Biochemist: The target is an LprI-like N-terminal domain-containing lysozyme inhibitor protein from Burkholderiaceae.

Target sequence: MQTHTFATSFDCSQASHADEAAICHDPGLAAMDRRLAQLYVAALQTVSDPESLRQSESDWFATRHQCGQNLDCLRRAYGERIGQFVGSLGSKPLLPGDGK

Starting nanobody, numbered sequentially like the target: QVQLQESGGGSVQAGGSLTLSCAASGYTYSIATMGWFRQAPGKENEGVAAIFIALDKTTYADSVKGRFTISRDNAKDTVYLRMNSLKPEDTAIYYCASQTMRRSSPEPYYYWGQGTQVTVSS

Structure prediction before any mutation:
Amino acid sequence: MQTHTFATSFDCSQASHADEAAICHDPGLAAMDRRLAQLYVAALQTVSDPESLRQSESDWFATRHQCGQNLDCLRRAYGERIGQFVGSLGSKPLLPGDGK
Amino acid sequence: QVQLQESGGGSVQAGGSLTLSCAASGYTYSIATMGWFRQAPGKENEGVAAIFIALDKTTYADSVKGRFTISRDNAKDTVYLRMNSLKPEDTAIYYCASQTMRRSSPEPYYYWGQGTQVTVSS
Repeated sequence: MQTHTFATSFDCSQASHADEAAICHDPGLAAMDRRLAQLYVAALQTVSDPESLRQSESDWFATRHQCGQNLDCLRRAYGERIGQFVGSLGSKPLLPGDGK
Repeated sequence: QVQLQESGGGSVQAGGSLTLSCAASGYTYSIATMGWFRQAPGKENEGVAAIFIALDKTTYADSVKGRFTISRDNAKDTVYLRMNSLKPEDTAIYYCASQTMRRSSPEPYYYWGQGTQVTVSS
């Protein structure tokens, strides 16, 4: 019985899927999850078509979900996505107005 | 859930300085950006400065460049806005804000502080 969880971008006490549970119990995956979430938010503020990026992120979640609890699949999914964002980011956007 | 608490507001004469603080608490691991917005009487809410945490990069509105500096204390989940060379036009309620990720969702969420008043008299 695994009882130790690591900090992720989402609250692990609410994790309900096999991929989320695996991420919560693996320190490397948890760290990659936090970094990916931060890069994604930065990318949303820099791209010319944020709706396309939102759809792409939804598609990526579906891909991660297909990994289930397979750690190597999850590590590859996070590593590839982080690489995509790191390769594309370079601007310094302002925060949106009131965010509504 | 994230809570943001601002402090450091007040009144100052033109040319003066103030430093605002914003302490984050709750599930702070979800925070992707922290920053400051302001709203002056009769005007729309305006972004002032922000930190993009994963990039460790800052950005500023043109109206405050060279006068304001945003910084972050990683150990305390706190951001600061150092405001120098204040002008009456800087008078506003200043709000701390953060963008956070939702669980397995492409839709980030904004959390807002309650605001702190900055008044700059001529």

All structures and binding outcomes here are predicted from modelled interfaces, not measured.

Is Y27T/F52L/T59K a predicted gain, loss or neutral change for binding?

Structural biologist: A loss. The binder's Tyr27, in CDR1, packs against target Phe10 and Asp11 and hydrogen-bonds to the backbone of Thr8 and Phe10. In CDR2, Phe52 touches target Ala42 and Gln45, and Thr59 touches Leu94. The mutant has no reliable pose. Removing two aromatic rings may cost packing, but no single mutation can be blamed.

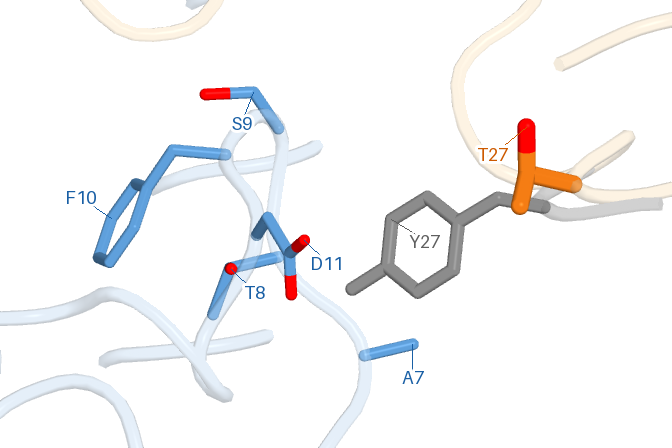
Y27T near target Thr8, Phe10 and Asp11, with the old side chain gray, the new one orange and target residues blue. Only one of the repeated predictions is pictured each time, with dashes for its possible hydrogen bonds; some don't hold up in repeat predictions, and the text doesn't count them.

Biochemist: How would Q99E fare against the working design, still our starting sequence?

Structural biologist: Likely worse. Gln99, in CDR3, rests on target Val41 and hydrogen-bonds to Gln45. With glutamate, no dependable pose emerges. It has a similar shape, but cannot donate a side-chain hydrogen bond and may bury a charge beside the valine.

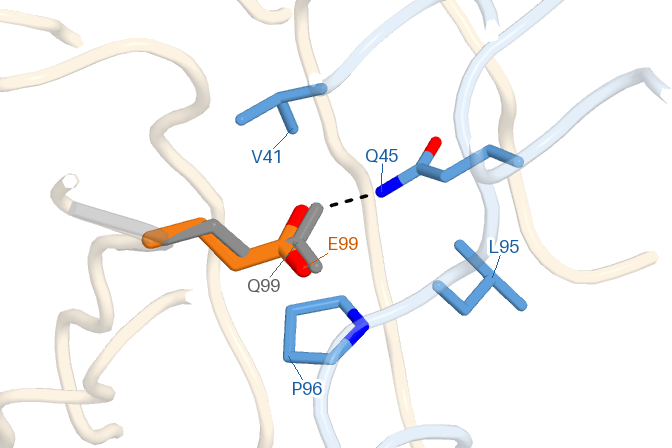
Q99E with target Val41 and Gln45.

Biochemist: Does A32W/T33L/S105D retain less predicted affinity?

Structural biologist: Yes, less. Ala32 in CDR1 sits against target Gln38 and Val41, while Thr33 grazes Val41 and CDR3's Ser105 grazes target Phe61. The mutant's placement is uncertain. Tryptophan could crowd the target helix, though the other mutations may contribute.

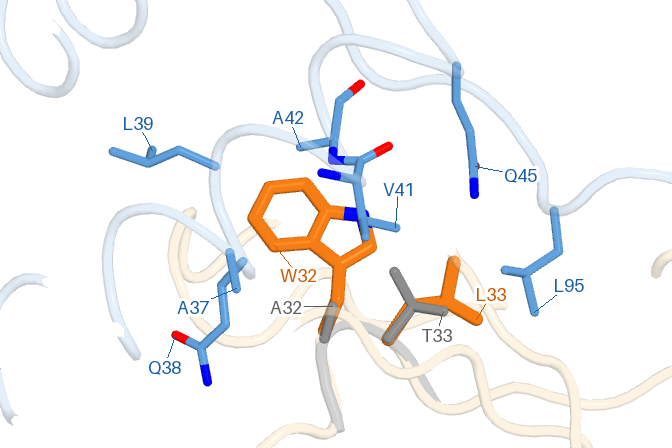
A32W and T33L overlaid on the working design's pose, near target Gln38 and Val41.

Biochemist: Does A54L reduce modelled binding?

Structural biologist: Yes, it does. Ala54 in CDR2 lies against target Gln38 and Leu39, and leucine leaves no convincing pose. There may be room for only a small side chain.

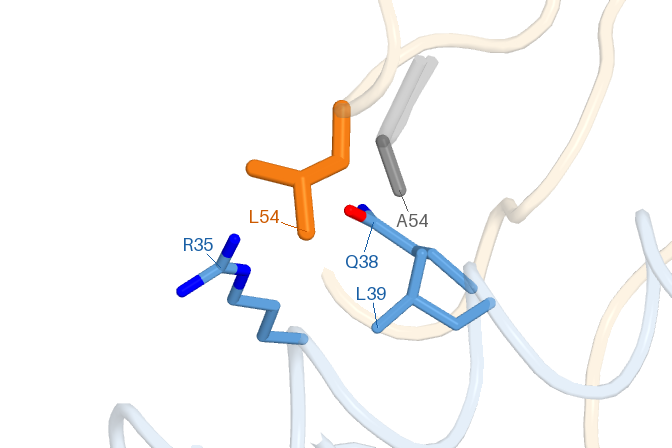
A54L overlaid on the working design's pose, near target Gln38 and Leu39.

Biochemist: Does Y29D/A32L/R103S improve or worsen predicted binding?

Structural biologist: It improves it greatly, and this becomes the working design. The pose shifts. In CDR1, Asp29 keeps tyrosine's contact with target Ala7 but loses Arg34, and Leu32 packs on target Ser9 and Ala37 instead of Gln38 and Val41. In CDR3, Ser103 gives up arginine's contacts with target Gln14, stays against Phe10 and Glu20, and gains a hydrogen bond to Glu20.

The binder's Tyr27 loses its hydrogen bonds, while Ser30 and Met101 gain bonds to the target backbone at Phe10 and Ser9, respectively. The binder may sit better against that loop, but the credit belongs to the mutations as a set.

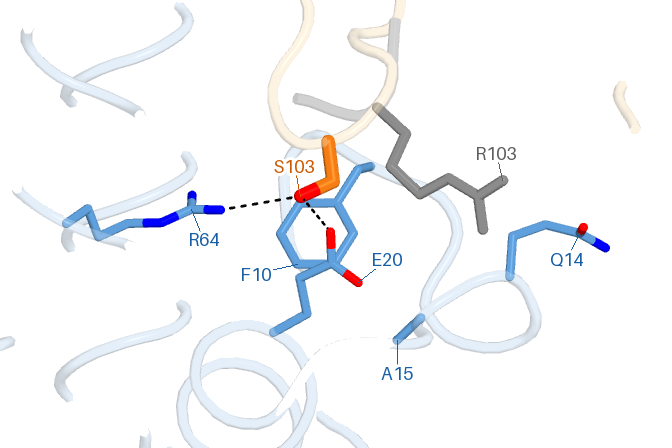
R103S with target Phe10, Gln14 and Glu20.

Biochemist: Is L32I expected to strengthen the binder's hold?

Structural biologist: No, it stays roughly where it was, so we keep leucine. Isoleucine preserves the contacts with target Ser9 and Ala37, adding packing and a backbone hydrogen bond to Gln38, while the binder's Ala54 loses its packing there. Either isomer seems to fill the space.

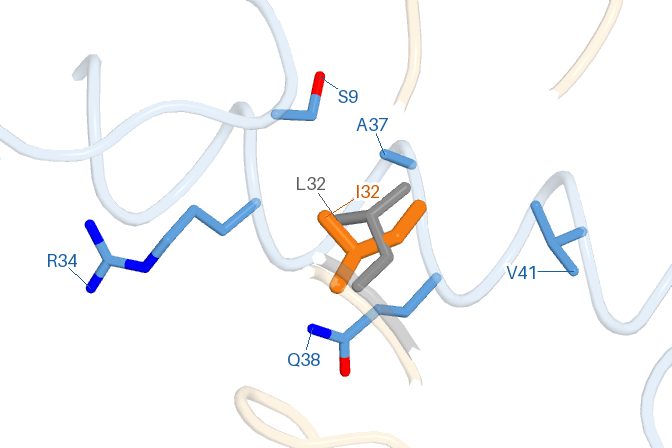
L32I with target Ser9, Ala37 and Gln38.

Biochemist: How would you label L32F/F52V/T59I: gain, loss or neutral?

Structural biologist: A large predicted loss. Leu32 packs on target Ser9 and Ala37, Phe52 on Gln38 and Ala42, and Thr59 on Leu95. The mutant finds no trustworthy pose. Crowding at 32 and lost packing at 52 are both plausible, but cannot be separated here.

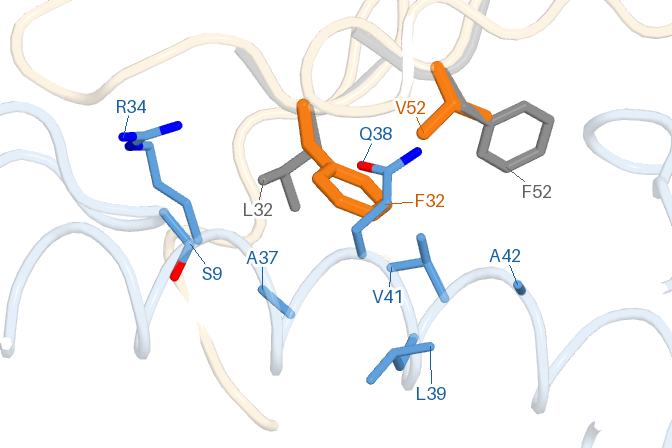
L32F and F52V overlaid on the working design's pose, near target Ser9, Ala37, Gln38 and Ala42.

Biochemist: Were the binder to carry L32V, how would it fare?

Structural biologist: Likely worse than the working design. Valine touches target Ala37 and Gln38 but no longer Ser9, and the binder's Glu107 loses its packing on target Arg54. One carbon smaller than leucine or isoleucine, it seems too short to bridge the target's loop and helix.

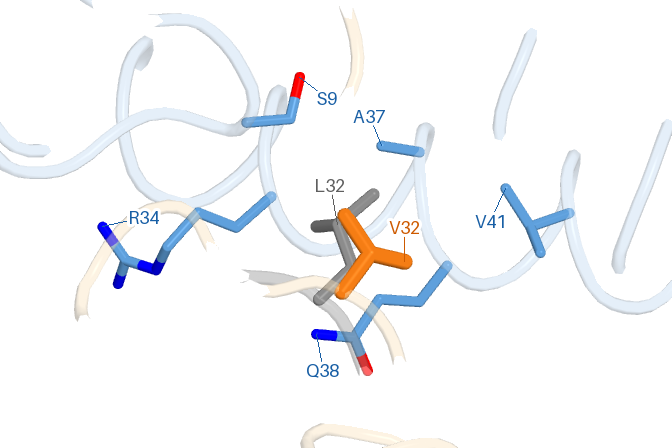
L32V with target Ser9, Ala37 and Gln38.

Biochemist: Does M101W retain less affinity in the predictions?

Structural biologist: Yes, far less. Met101 in CDR3 packs on target Ser9 and Tyr40, and its backbone bonds to that of Ser9. Tryptophan yields no credible pose, perhaps because its rigid rings cannot fit where a flexible chain does.

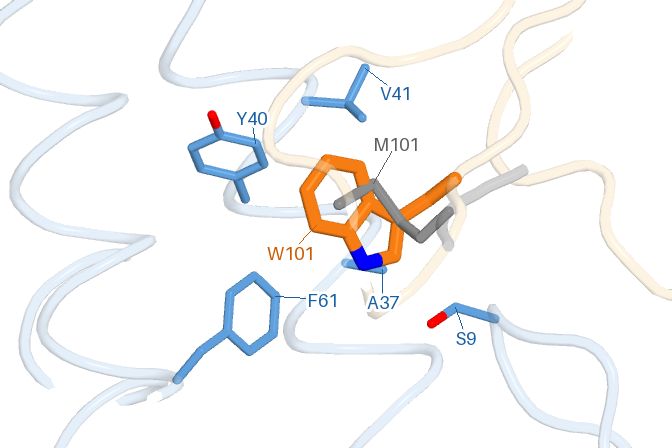
M101W with target Ser9 and Tyr40.

Biochemist: Does M101T reduce predicted binding?

Structural biologist: No, binding holds, though methionine stays. Threonine loses the packing on target Ser9 and Tyr40 but hydrogen-bonds to Ser9's backbone and side chain. The binder's Thr33 also bonds to target Gln38, and framework Phe37 gains contact with target Asp98 and Gly99. These additions may offset the lost packing.

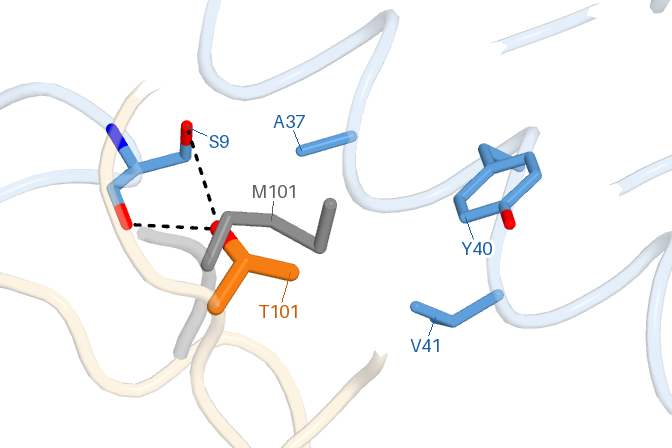
M101T with target Ser9 and Tyr40.

Biochemist: Does A50F/F52V/M101Q improve or worsen modelled binding?

Structural biologist: It worsens it sharply. Ala50 in CDR2 has no stable target contact, whereas Phe52 covers target Gln38 and Ala42, and Met101 meets Ser9 and Tyr40. No reliable pose remains. F52V appears in both this mutant and L32F/F52V/T59I, which makes it a suspect without isolating it.

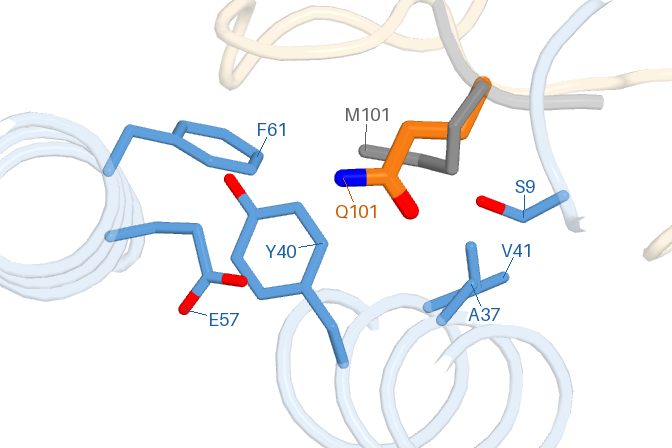
M101Q with target Ser9 and Tyr40.

Biochemist: Does S105N strengthen the predicted hold on the target?

Structural biologist: Yes, and it joins the working design. Asparagine, like serine, only brushes target Phe61. The binder's Ser30 loses its bond to target Phe10, Thr33 gains one to Gln38, and Phe37 reaches Asp98 and Gly99. Those same additions accompany the neutral M101T, so the contacts don't really explain the improvement.

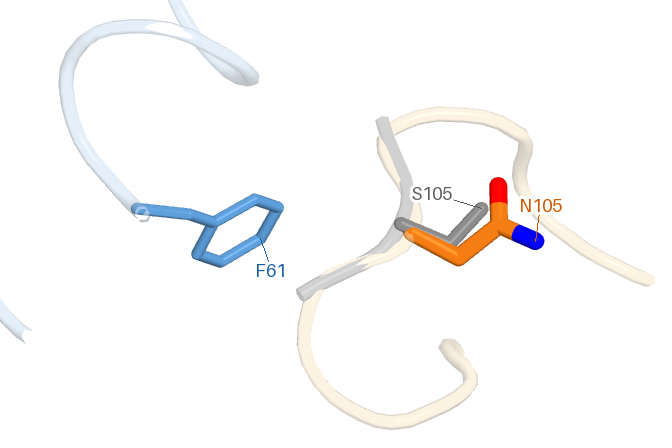
S105N with target Phe61.

Biochemist: Is F52T a gain, a loss or neutral?

Structural biologist: A predicted loss. Phe52 now spans target Gln38 and Ala42 on the helix and Leu94 and Leu95 on the tail. Threonine merely skims Gln45, and the binder's Leu32 slips off target Ser9 toward Gln38 and Val41. A broad hydrophobic ring seems needed to cover this patch.

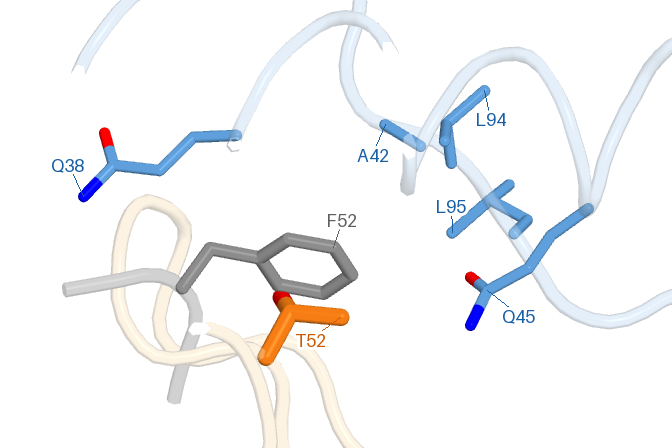
F52T with target Gln38, Ala42, Gln45, Leu94 and Leu95.

Biochemist: How would a binder with A54P compare?

Structural biologist: Likely far worse. Ala54 now packs on target Arg34 and Gln38, with a backbone hydrogen bond to Gln38. With proline, the pose cannot be placed with confidence. Proline lacks a backbone NH and constrains the loop, and either feature could disrupt this close approach.

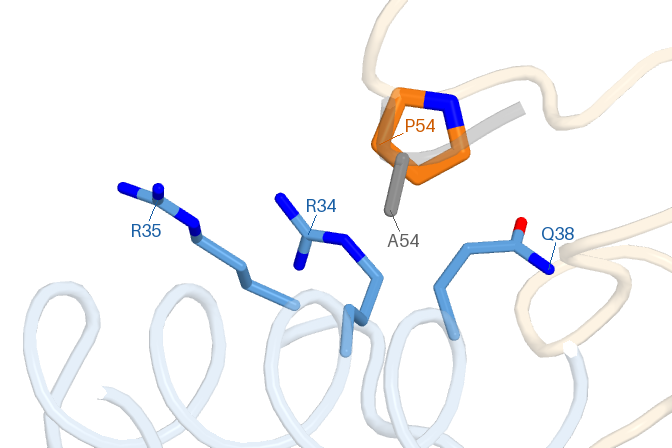
A54P overlaid on the working design's pose, near target Arg34 and Gln38.

Biochemist: Does S103D retain less computed affinity?

Structural biologist: Yes, less. Ser103 packs on target Phe10 and hydrogen-bonds to Glu20. Aspartate keeps the Phe10 contact and gains a salt bridge with target Arg64, but replaces the hydrogen bond with a negative charge beside Glu20. Repulsion probably outweighs the new bridge.

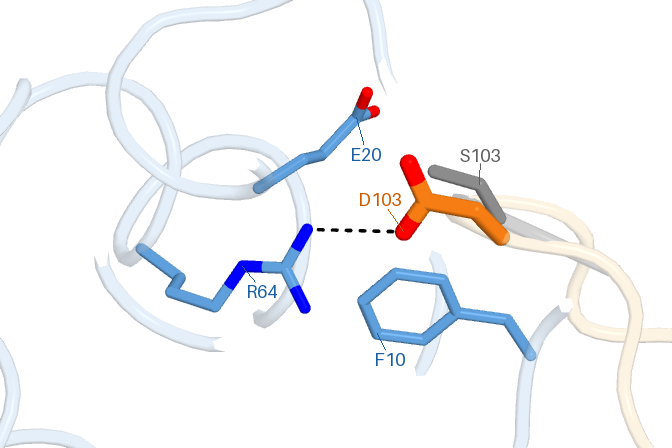
S103D with target Phe10, Glu20 and Arg64.

Biochemist: Is L32Y predicted to reduce binding?

Structural biologist: Yes, severely. Leucine fits against target Ser9 and Ala37, while tyrosine gives no dependable pose. This suggests the space is too tight for an aromatic ring, consistent with the earlier mutants carrying phenylalanine or tryptophan there.

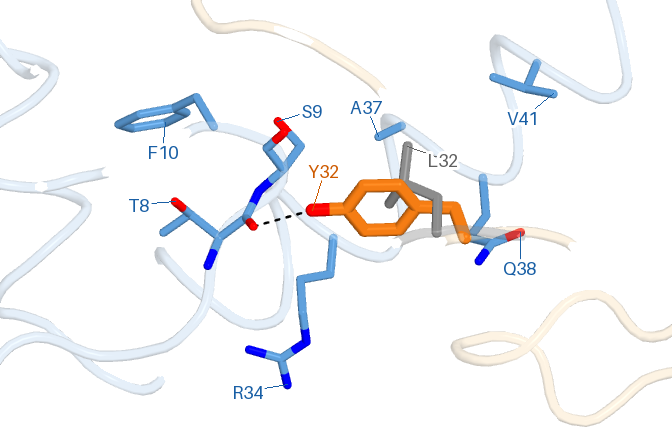
L32Y with target Ser9, Ala37 and Gln38.

Biochemist: Does P108T improve or worsen predicted binding?

Structural biologist: It improves it, and we carry it forward. Pro108 in CDR3 packs on target Val41 and Leu44, while threonine only grazes those and Lys100. The binder also loses hydrogen bonds from Tyr27 to target Cys12, Thr33 to Gln38, and Met101 to Ser9. The contacts don't account for the gain, though removing proline might let the loop relax.

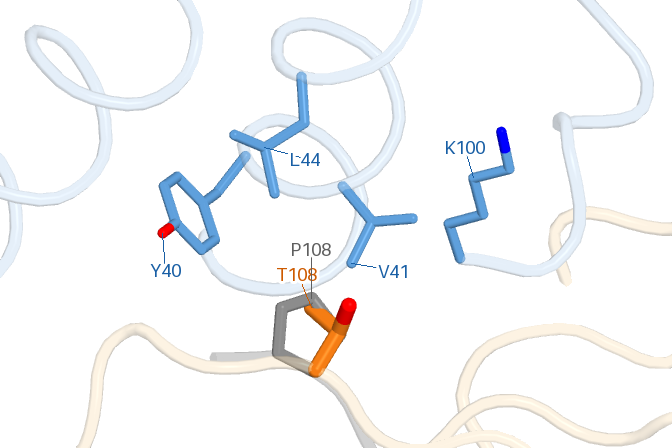
P108T with target Val41, Leu44 and Lys100.

Biochemist: Which design comes out best overall?

Structural biologist: The one carrying Y29D/A32L/R103S/S105N/P108T. It is predicted to bind far better than the start, with a confidently modelled interface.

Final sequence: QVQLQESGGGSVQAGGSLTLSCAASGYTDSILTMGWFRQAPGKENEGVAAIFIALDKTTYADSVKGRFTISRDNAKDTVYLRMNSLKPEDTAIYYCASQTMRSSNPETYYYWGQGTQVTVSS

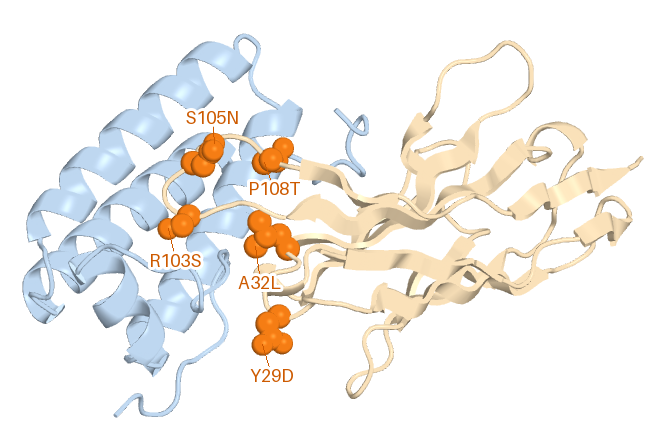
The final complex, with the target pale blue, the binder pale orange and side chains that differ from the start as orange spheres.

Biochemist: What does this target want from a binder?

Structural biologist: The predictions favor leucine or isoleucine at binder position 32, bridging target Ser9 and Ala37, and phenylalanine at 52, covering Gln38, Ala42, Leu94 and Leu95. They favor a small alanine at 54 against target Gln38, neutral glutamine at 99 by Val41, methionine or threonine at 101, and serine at 103 to bond with Glu20. Asn105 and Thr108 are preferred for unclear reasons, and Asp29 is supported only in combination.

Other modelled anchors are never varied: the binder's Ser104 bonds to target Glu20, Arg64 and His65, Pro106's backbone bonds to Tyr40, Glu107 pairs with Arg54, and Phe37 rests on the target's tail.

The predictions argue against aromatics or valine at binder position 32, shrinking 52, leucine or proline at 54, tryptophan at 101, and negative charge at 99 or 103.